The target is EutP, an ethanolamine utilization protein from Eubacteriales. The site on it combines a helical patch with a neighboring loop rich in proline and aromatic residues, and the binder is a helical miniprotein of 67 residues. All structures here are computed, so every effect on binding is a prediction rather than a measurement.

Target sequence: MKKSMILVGTQGSGKTTLIQRLSNDEMVYRKTQAVEYHPKIIDTPGEYLENPRYYHAIVTLSFDAKIVAFVHDSTSRDNYFPPQFASMFNQSVVGIITKTDHSEADVVRSEGWLRKAGVTTVYQVSAYSGAGIGQVAEIL

Starting binder: GMEELKDKAVKELIEVAKKYPGVMEMYFNLIDASEEIARRAGYKDEEEVSDAATKVFWEIVDRYLYQ

Predicted starting complex, target first:
């Protein structure tokens, strides 16, 4: 059975915390003990985005998902999604901007990079406050 | 030289990619070219080749593909 979403993002971009939040209500209690899983989500290793040699692995894994989500940490000053990267995928591609509650967040910068990568639909989320999580859950 | 070869290859890839539907092919060709540049620079260990190629890849992207 095909998964709903594959997450593509660097190590530390907030993918694991996002999965925990989408898996319901026990994020705080499980954060320190176990890797969290969601039955409808494929997580990818951050190094697959950080090392272009592994882009083919991301593309191959994406065949098992209906939606590709580019996850960008809004506190990061680095871009990891080259121009029109979304066009490497046949599926719908969305953006998820994380850590939007953080004092160092720059959502405009993150959105700009995601739009140049070819993403048109962008969700702003905070796994800490829960902002935007429900909207992402609606497309699973 | 190496810079001249890199510049020519990038220009041709950019023109092809801008016409679509070749974005996937363009990026895989750029990855391959970046690894070749790293190997010709003398890197032999696969991790070192990958690290050097990643730097070449992003240098080309930053310099030529955001224009």
């Amino acid at each position: 059975m095909k998964k709903s979403m594959i997450l593509v993002g660097t190590q530390g971009s907030g993918k694991t915390t996002l999965i925990q939040r989408l898996s319901n209500d026990e994020m705080v209690y499980r954060k320190t003990q176990a890797v969290e899983y969601h039955p409808k989500i494929i997580d990818t290793p951050g190094e697959y985005l950080e090392n272009p040699r592994y882009y083919h692995a991301i593309v191959t894994l994406s065949f098992d998902a209906k939606i590709v989500a580019f996850v960008h940490d809004s506190t990061s000053r680095d871009n990891y999604f080259p121009p029109q990267f979304a066009s490497m995928f046949n599926q719908s591609v969305v953006g998820i901007i994380t850590k939007t509650d953080h004092s160092e967040a720059d959502v405009v910068r993150s959105e700009g990079w995601l739009r140049k990568a070819g993403v048109t639909t962008v969700y702003q989320v905070s796994a800490y406050s829960g902002a935007g999580i429900g909207q992402v859950a609606e497309i699973l | 030289g190496m810079e001249e070869l890199k510049d020519k290859a990038v220009k041709e890839l950019i023109e092809v990619a801008k016409k679509y539907p070749g974005v996937m092919e363009m990026y895989f060709n750029l990855i391959d070219a970046s690894e070749e540049i790293a190997r010709r620079a003398g890197y032999k260990d696969e991790e070192e080749v990958s690290d050097a190629a990643t730097k070449v890849f992003w240098e080309i992207v930053d310099r030529y593909l955001y224009q």

On the binder's second helix, Val23, Met24, Tyr27, Phe28 and Ile31 cover a surface that includes target Pro52, Tyr55, Pro82 and Met88. Its third helix adds Thr54, Phe57, Trp58 and Val61, while binder Glu35, Arg39 and Glu46 surround target Arg53. Each candidate changes the binder, starting from the best design so far.

What happens when p.Phe28Tyr and p.Glu46Ala are made together? Phe28 rests against target Tyr55, His56 and Met88, and Glu46 forms a salt bridge with target Arg53.

Result: The modelled interaction gets much weaker, and no reliable binding arrangement emerges. An awkwardly placed hydroxyl or the missing negative charge could be responsible. The starting design stays.

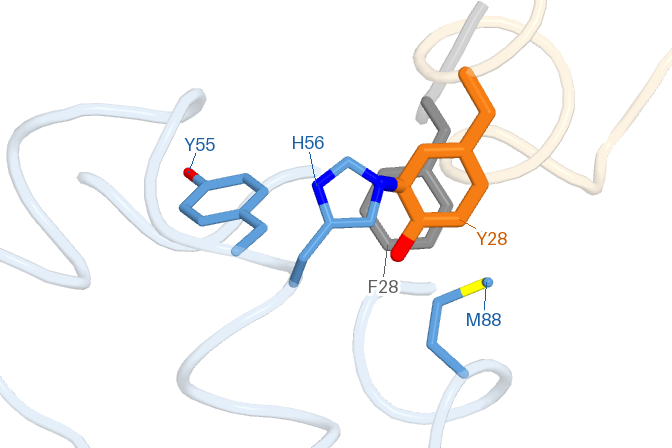
The p.Phe28Tyr change, with the old side chain in gray, the new one in orange, and target Tyr55, His56 and Met88 in blue. Throughout, dashed lines are the polar contacts of just the one model drawn; some don't hold up in repeat predictions, and the text doesn't count them.

How does p.Trp58Tyr fare, putting a smaller ring where tryptophan lies against target Tyr80 and Pro82?

Result: It is predicted to impair binding greatly and is dropped. Tyr58 touches target Pro52 and Tyr80, and hydrogen bonds to target Tyr55 and the backbone of Leu49 and Tyr80. Meanwhile, binder Glu46 loses its salt bridge to target Arg53. The new bonds may come at the expense of the wider fit.

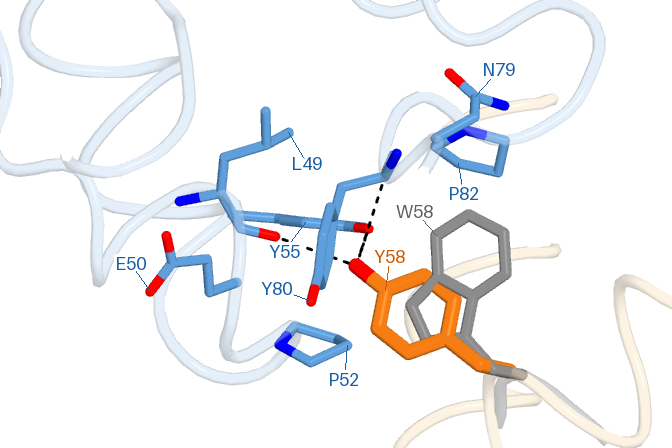
The p.Trp58Tyr change among target residues including Leu49, Pro52, Tyr55, Tyr80 and Pro82.

What follows from p.Phe28Ser, which replaces the ring beside target Tyr55, His56 and Met88 with a small polar group?

Result: The change is computed to be unfavorable, so Phe28 remains. Serine makes no lasting target contact, binder Tyr27 loses target Met88, and binder Ile31 loses target Tyr55. Although binder Met24 now reaches target Val59, the ring seems to support packing beyond its own.

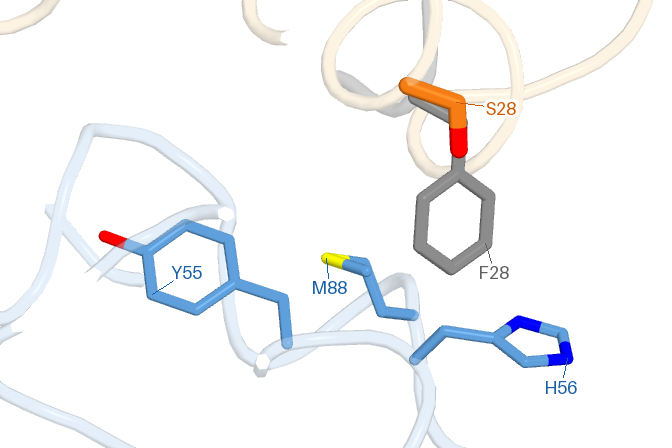
The p.Phe28Ser change beside target Tyr55, His56 and Met88.

What does p.Gly22Asp do, in a binder loop position with no steady contact with the target?

Result: It is predicted to improve binding, and this candidate becomes the best design so far. Asp22 makes no steady contact either, so contacts do not explain the gain. Aspartate might restrain the loop or stabilize the start of the second helix.

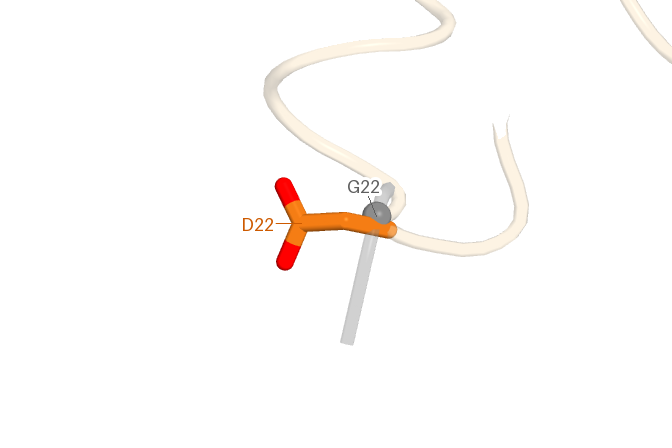
The p.Gly22Asp change, with no target residue near enough to draw.

With Asp22 in place, what is the effect of p.Glu35Asp plus p.Leu65Phe? Glu35 lies against target Arg53 in a salt bridge, and Leu65, on the third helix, only grazes target Pro83.

Result: The modelled interaction gets weaker, and neither change is kept. Asp35 retains the salt bridge, Phe65 settles against Pro83, and binder Phe57 gains target Pro82. The shorter acid no longer packs along Arg53, which may matter, but either change could carry the cost.

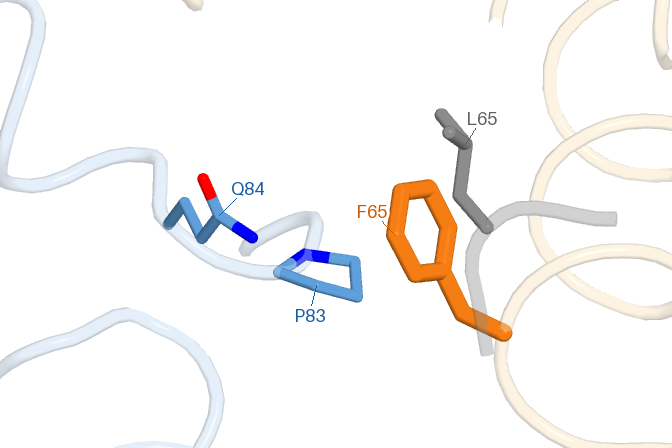
The p.Leu65Phe change near target Pro83 and Gln84.

How about p.Phe28Leu with p.Glu46Asn? These replace the ring touching target Tyr55, His56 and Met88, and the acid paired with target Arg53.

Result: This pair is predicted to impair binding and is set aside. Leu28 keeps only His56, and Asn46 has no lasting partner. Binder Met24 spreads onto target Tyr55, His56 and Val59, but binder Ile31 loses Tyr55. As with serine, the site seems incompletely filled, though the lost salt bridge may contribute.

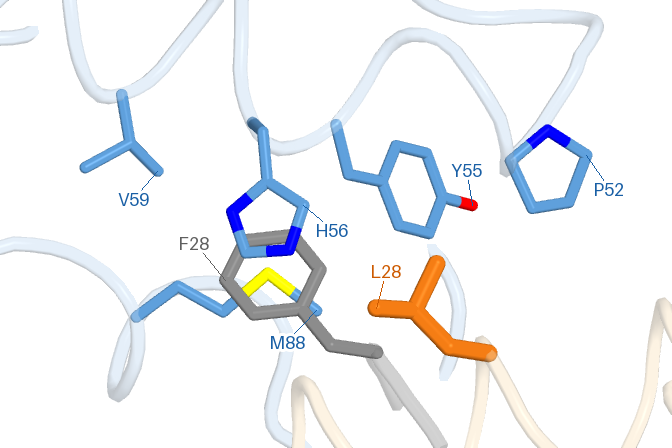
The p.Phe28Leu change with target Pro52, Tyr55, His56, Val59 and Met88.

What comes of p.Trp58Asn, exchanging the large ring on target Tyr80 and Pro82 for a short amide?

Result: Predicted binding is about the same, and the best design so far keeps Trp58. Asn58 has no steady target contact, which suggests that the tryptophan's packing is dispensable. Tyrosine's penalty therefore probably comes from what it introduces.

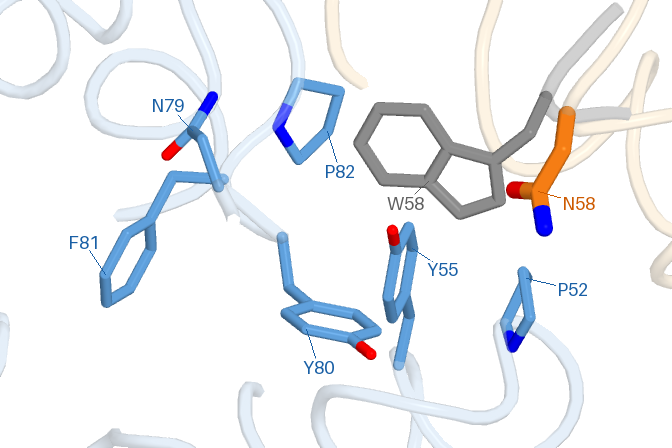
The p.Trp58Asn change near target Pro52, Tyr55 and Asn79 through Pro82.

What if p.Phe28Arg accompanies p.Trp58Met? The first ring meets target Tyr55, His56 and Met88, and the second meets target Tyr80 and Pro82.

Result: The combination is computed to be strongly unfavorable and is discarded. The binder has no dependable placement on the target. A charge in the largely nonpolar surroundings of position 28 is a plausible cause, but methionine's share is unknown.

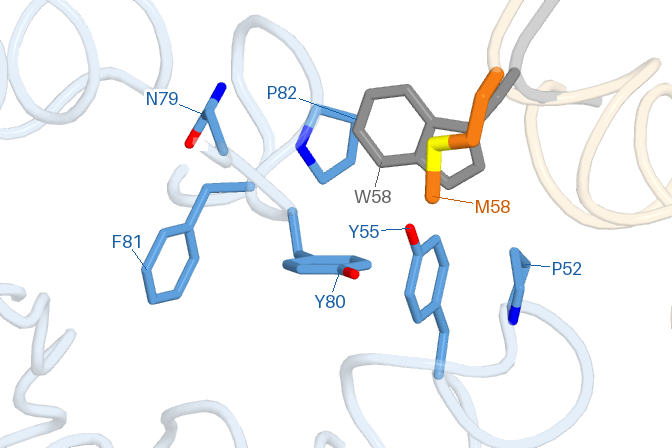
The p.Trp58Met change near target Pro52, Tyr55 and Asn79 through Pro82.

How does the interface respond to p.Tyr27Arg? Tyr27 sits against target Pro82 and Met88 and hydrogen bonds to the backbone of target Pro83.

Result: The modelled interaction becomes far weaker, with no convincing complex, so Tyr27 stays. Arginine can donate hydrogen bonds, but its flexible, charged chain probably cannot reproduce tyrosine's geometry.

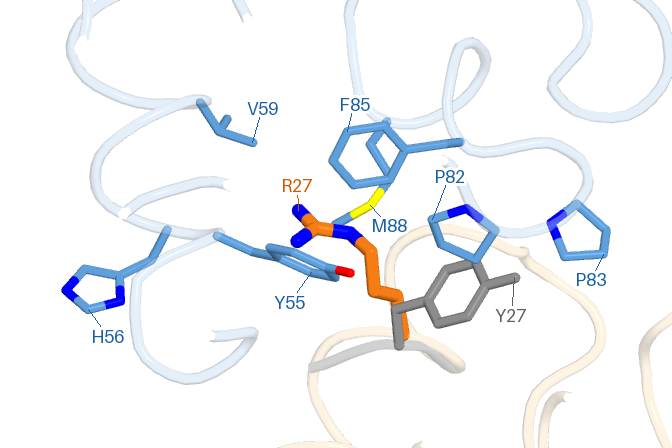
The p.Tyr27Arg variant laid onto the earlier design's pose, near target residues including Pro82, Pro83 and Met88.

What do p.Tyr27Phe and p.Glu46Asp do together? One removes the hydroxyl bonded to the backbone of target Pro83, and the other shortens the acid that reaches target Arg53.

Result: They are predicted to impair binding severely, and both are dropped. The binder's position becomes uncertain. Each change could disrupt a polar contact, and this candidate cannot separate their effects.

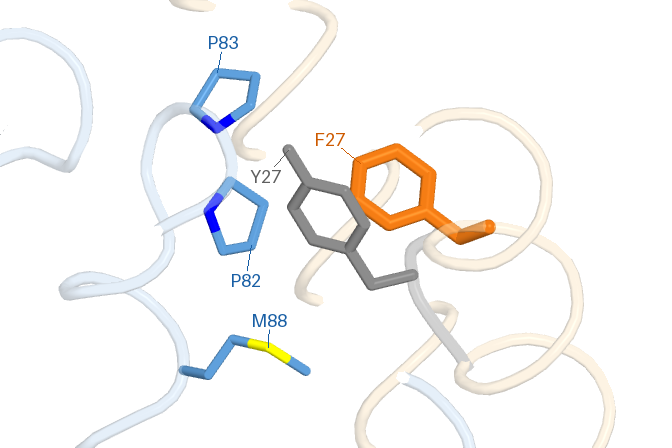
The p.Tyr27Phe change beside target Pro82, Pro83 and Met88.

What about p.Tyr27Phe alone, at the residue that packs against target Pro82 and Met88 and bonds to Pro83?

Result: This too is computed to be highly unfavorable, gives no trustworthy arrangement, and is not kept. Removing the hydroxyl is thus enough for a large predicted loss, which suggests that its backbone hydrogen bond anchors the binder.

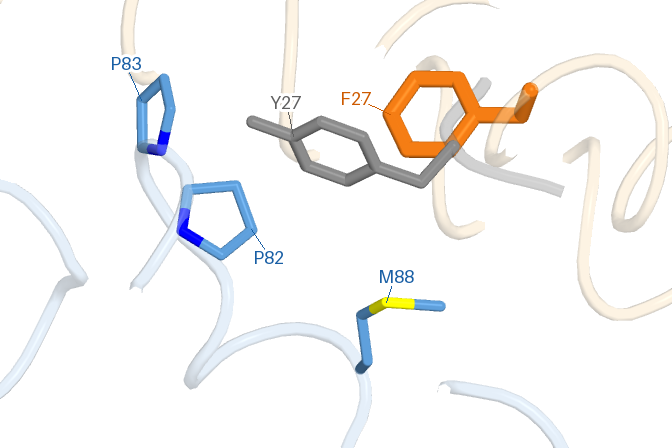
The p.Tyr27Phe change alone, with target Pro82, Pro83 and Met88.

How does p.Phe57Met work out alongside p.Leu65Phe? Phe57 lies on target Pro52 and Tyr55, while Leu65 just brushes target Pro83.

Result: The modelled interaction gets much weaker, leaving the best design so far unchanged. Met57 holds Pro52 but loses Tyr55, and Phe65 rests on Pro83. Lost aromatic packing is a reasonable explanation, although Phe65 appears in an earlier unfavorable pair and may share the blame.

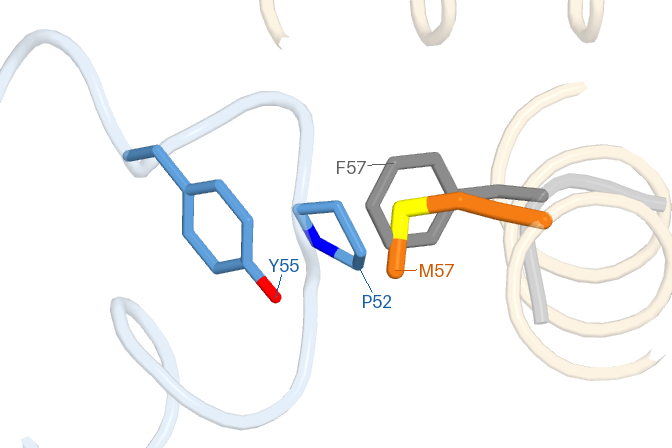
The p.Phe57Met change next to target Pro52 and Tyr55.

What happens with p.Tyr27Glu, which puts an acid where tyrosine meets target Pro82, Pro83 and Met88?

Result: It is predicted to impair binding sharply and is rejected, with no well-defined complex. A charged carboxylate has neither a ring to pack nor a hydrogen to donate to a backbone carbonyl, so it probably fills neither of tyrosine's roles.

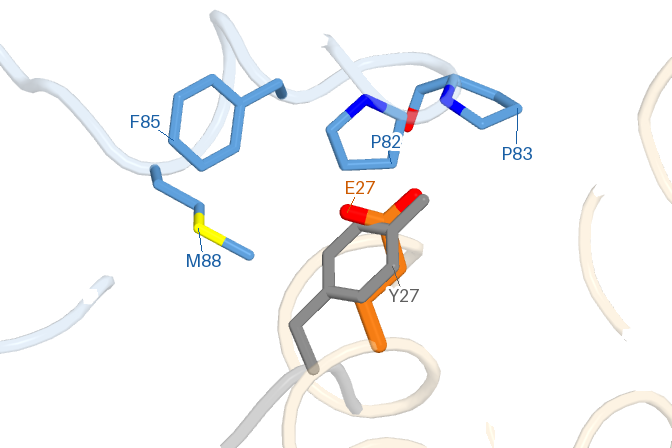
The p.Tyr27Glu change with target Pro82, Pro83, Phe85 and Met88.

And what of p.Tyr27Leu, offering a nonpolar side chain to the same target Pro82, Pro83 and Met88?

Result: The change is computed to be very unfavorable, and tyrosine remains. Again the binder cannot be placed reliably. Hydrophobicity alone seems insufficient, consistent with a need for a hydrogen bond donor held in place by a ring.

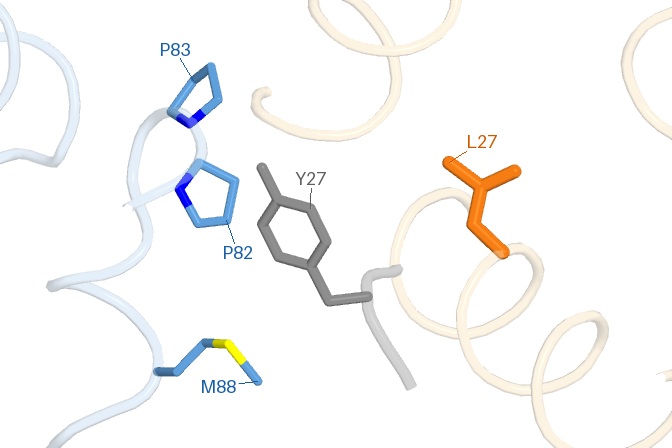
The p.Tyr27Leu variant laid onto the earlier design's pose, with target Pro82, Pro83 and Met88.

What is the effect of p.Trp58Ile, a branched side chain in place of the ring on target Tyr80 and Pro82?

Result: The modelled interaction is far weaker, so Trp58 stays. The binder sits differently on the target, with Ile58 touching target Pro83. Since asparagine is tolerated, lost bulk is an unlikely explanation, and isoleucine may instead encourage a poorer arrangement.

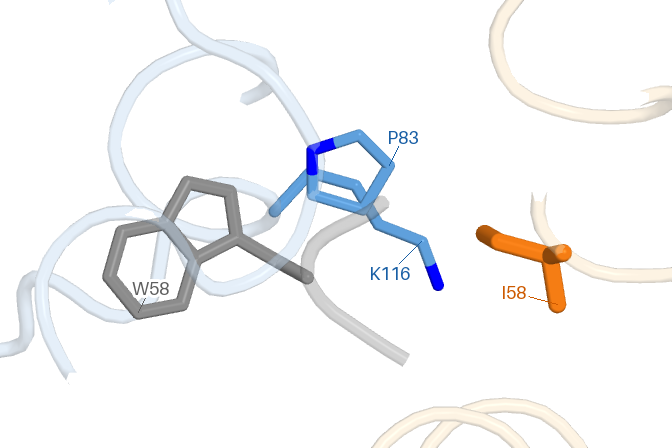
The p.Trp58Ile change, with the old binder laid onto the new pose beside target Pro83 and Lys116.

How do p.Met24Lys and p.Lys55Glu fare together? Met24 touches target Met88, while binder Lys55, on the third helix, has no steady target contact.

Result: The pair is computed to be favorable, and both changes join Asp22 in the best design so far. Lys24 still lies against Met88, presumably through its hydrocarbon stem, and Glu55 has no steady target partner. The contacts do not explain the gain, and neither change can take sole credit.

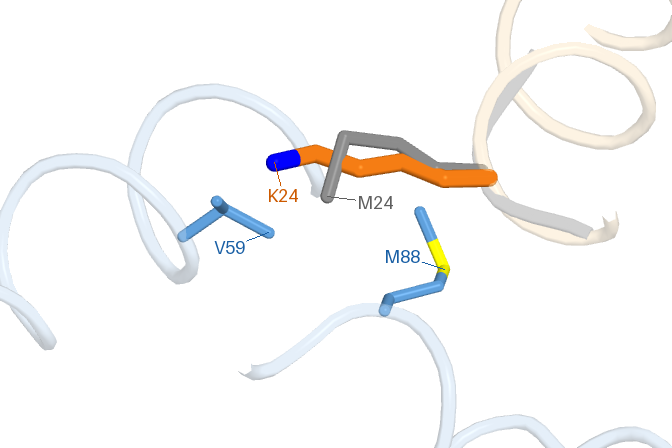
The p.Met24Lys change near target Val59 and Met88.

What does p.Ile31Lys do, placing lysine where isoleucine rests on target Pro52 and Tyr55?

Result: It is predicted to impair binding greatly, leaving no credible placement, and Ile31 is retained. This patch probably suits a compact nonpolar side chain and gives a charged amine too little access to water.

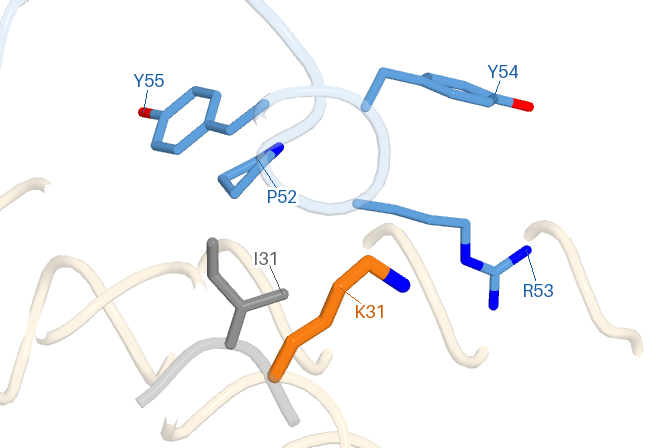
The p.Ile31Lys variant laid onto the earlier design's pose, with target Pro52, Arg53, Tyr54 and Tyr55.

The best design overall carries p.Gly22Asp, p.Met24Lys and p.Lys55Glu. Its modelled interaction is much stronger than the starting design's, and its interface is predicted with confidence.

Final binder: GMEELKDKAVKELIEVAKKYPDVKEMYFNLIDASEEIARRAGYKDEEEVSDAATEVFWEIVDRYLYQ

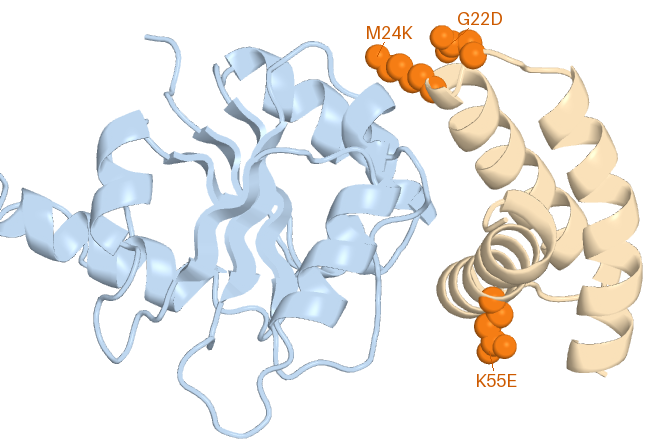
The whole final complex, with the target in pale blue, the binder in pale orange, and side chains that differ from the start as orange spheres.

Against this target, the predictions favor preserving an aromatic and nonpolar core. The clearest preference is for tyrosine at binder position 27, packing against target Pro82 and Met88 and bonding to the backbone of Pro83. Phenylalanine, leucine, arginine and glutamate all fare far worse there. Binder Phe28 suits target Tyr55, His56 and Met88, and binder Ile31 suits target Pro52 and Tyr55, so avoid serine at 28 and lysine at 31. Keeping binder Phe57, along with Glu35 and Glu46 beside target Arg53, also looks prudent, though that evidence comes only from paired changes.

At binder position 58, the predictions accept tryptophan or asparagine and disfavor tyrosine and isoleucine. Around the core, they favor Asp22 and the combination of Lys24 with Glu55, charged residues that leave the central packing and the hydrogen bond of Tyr27 intact.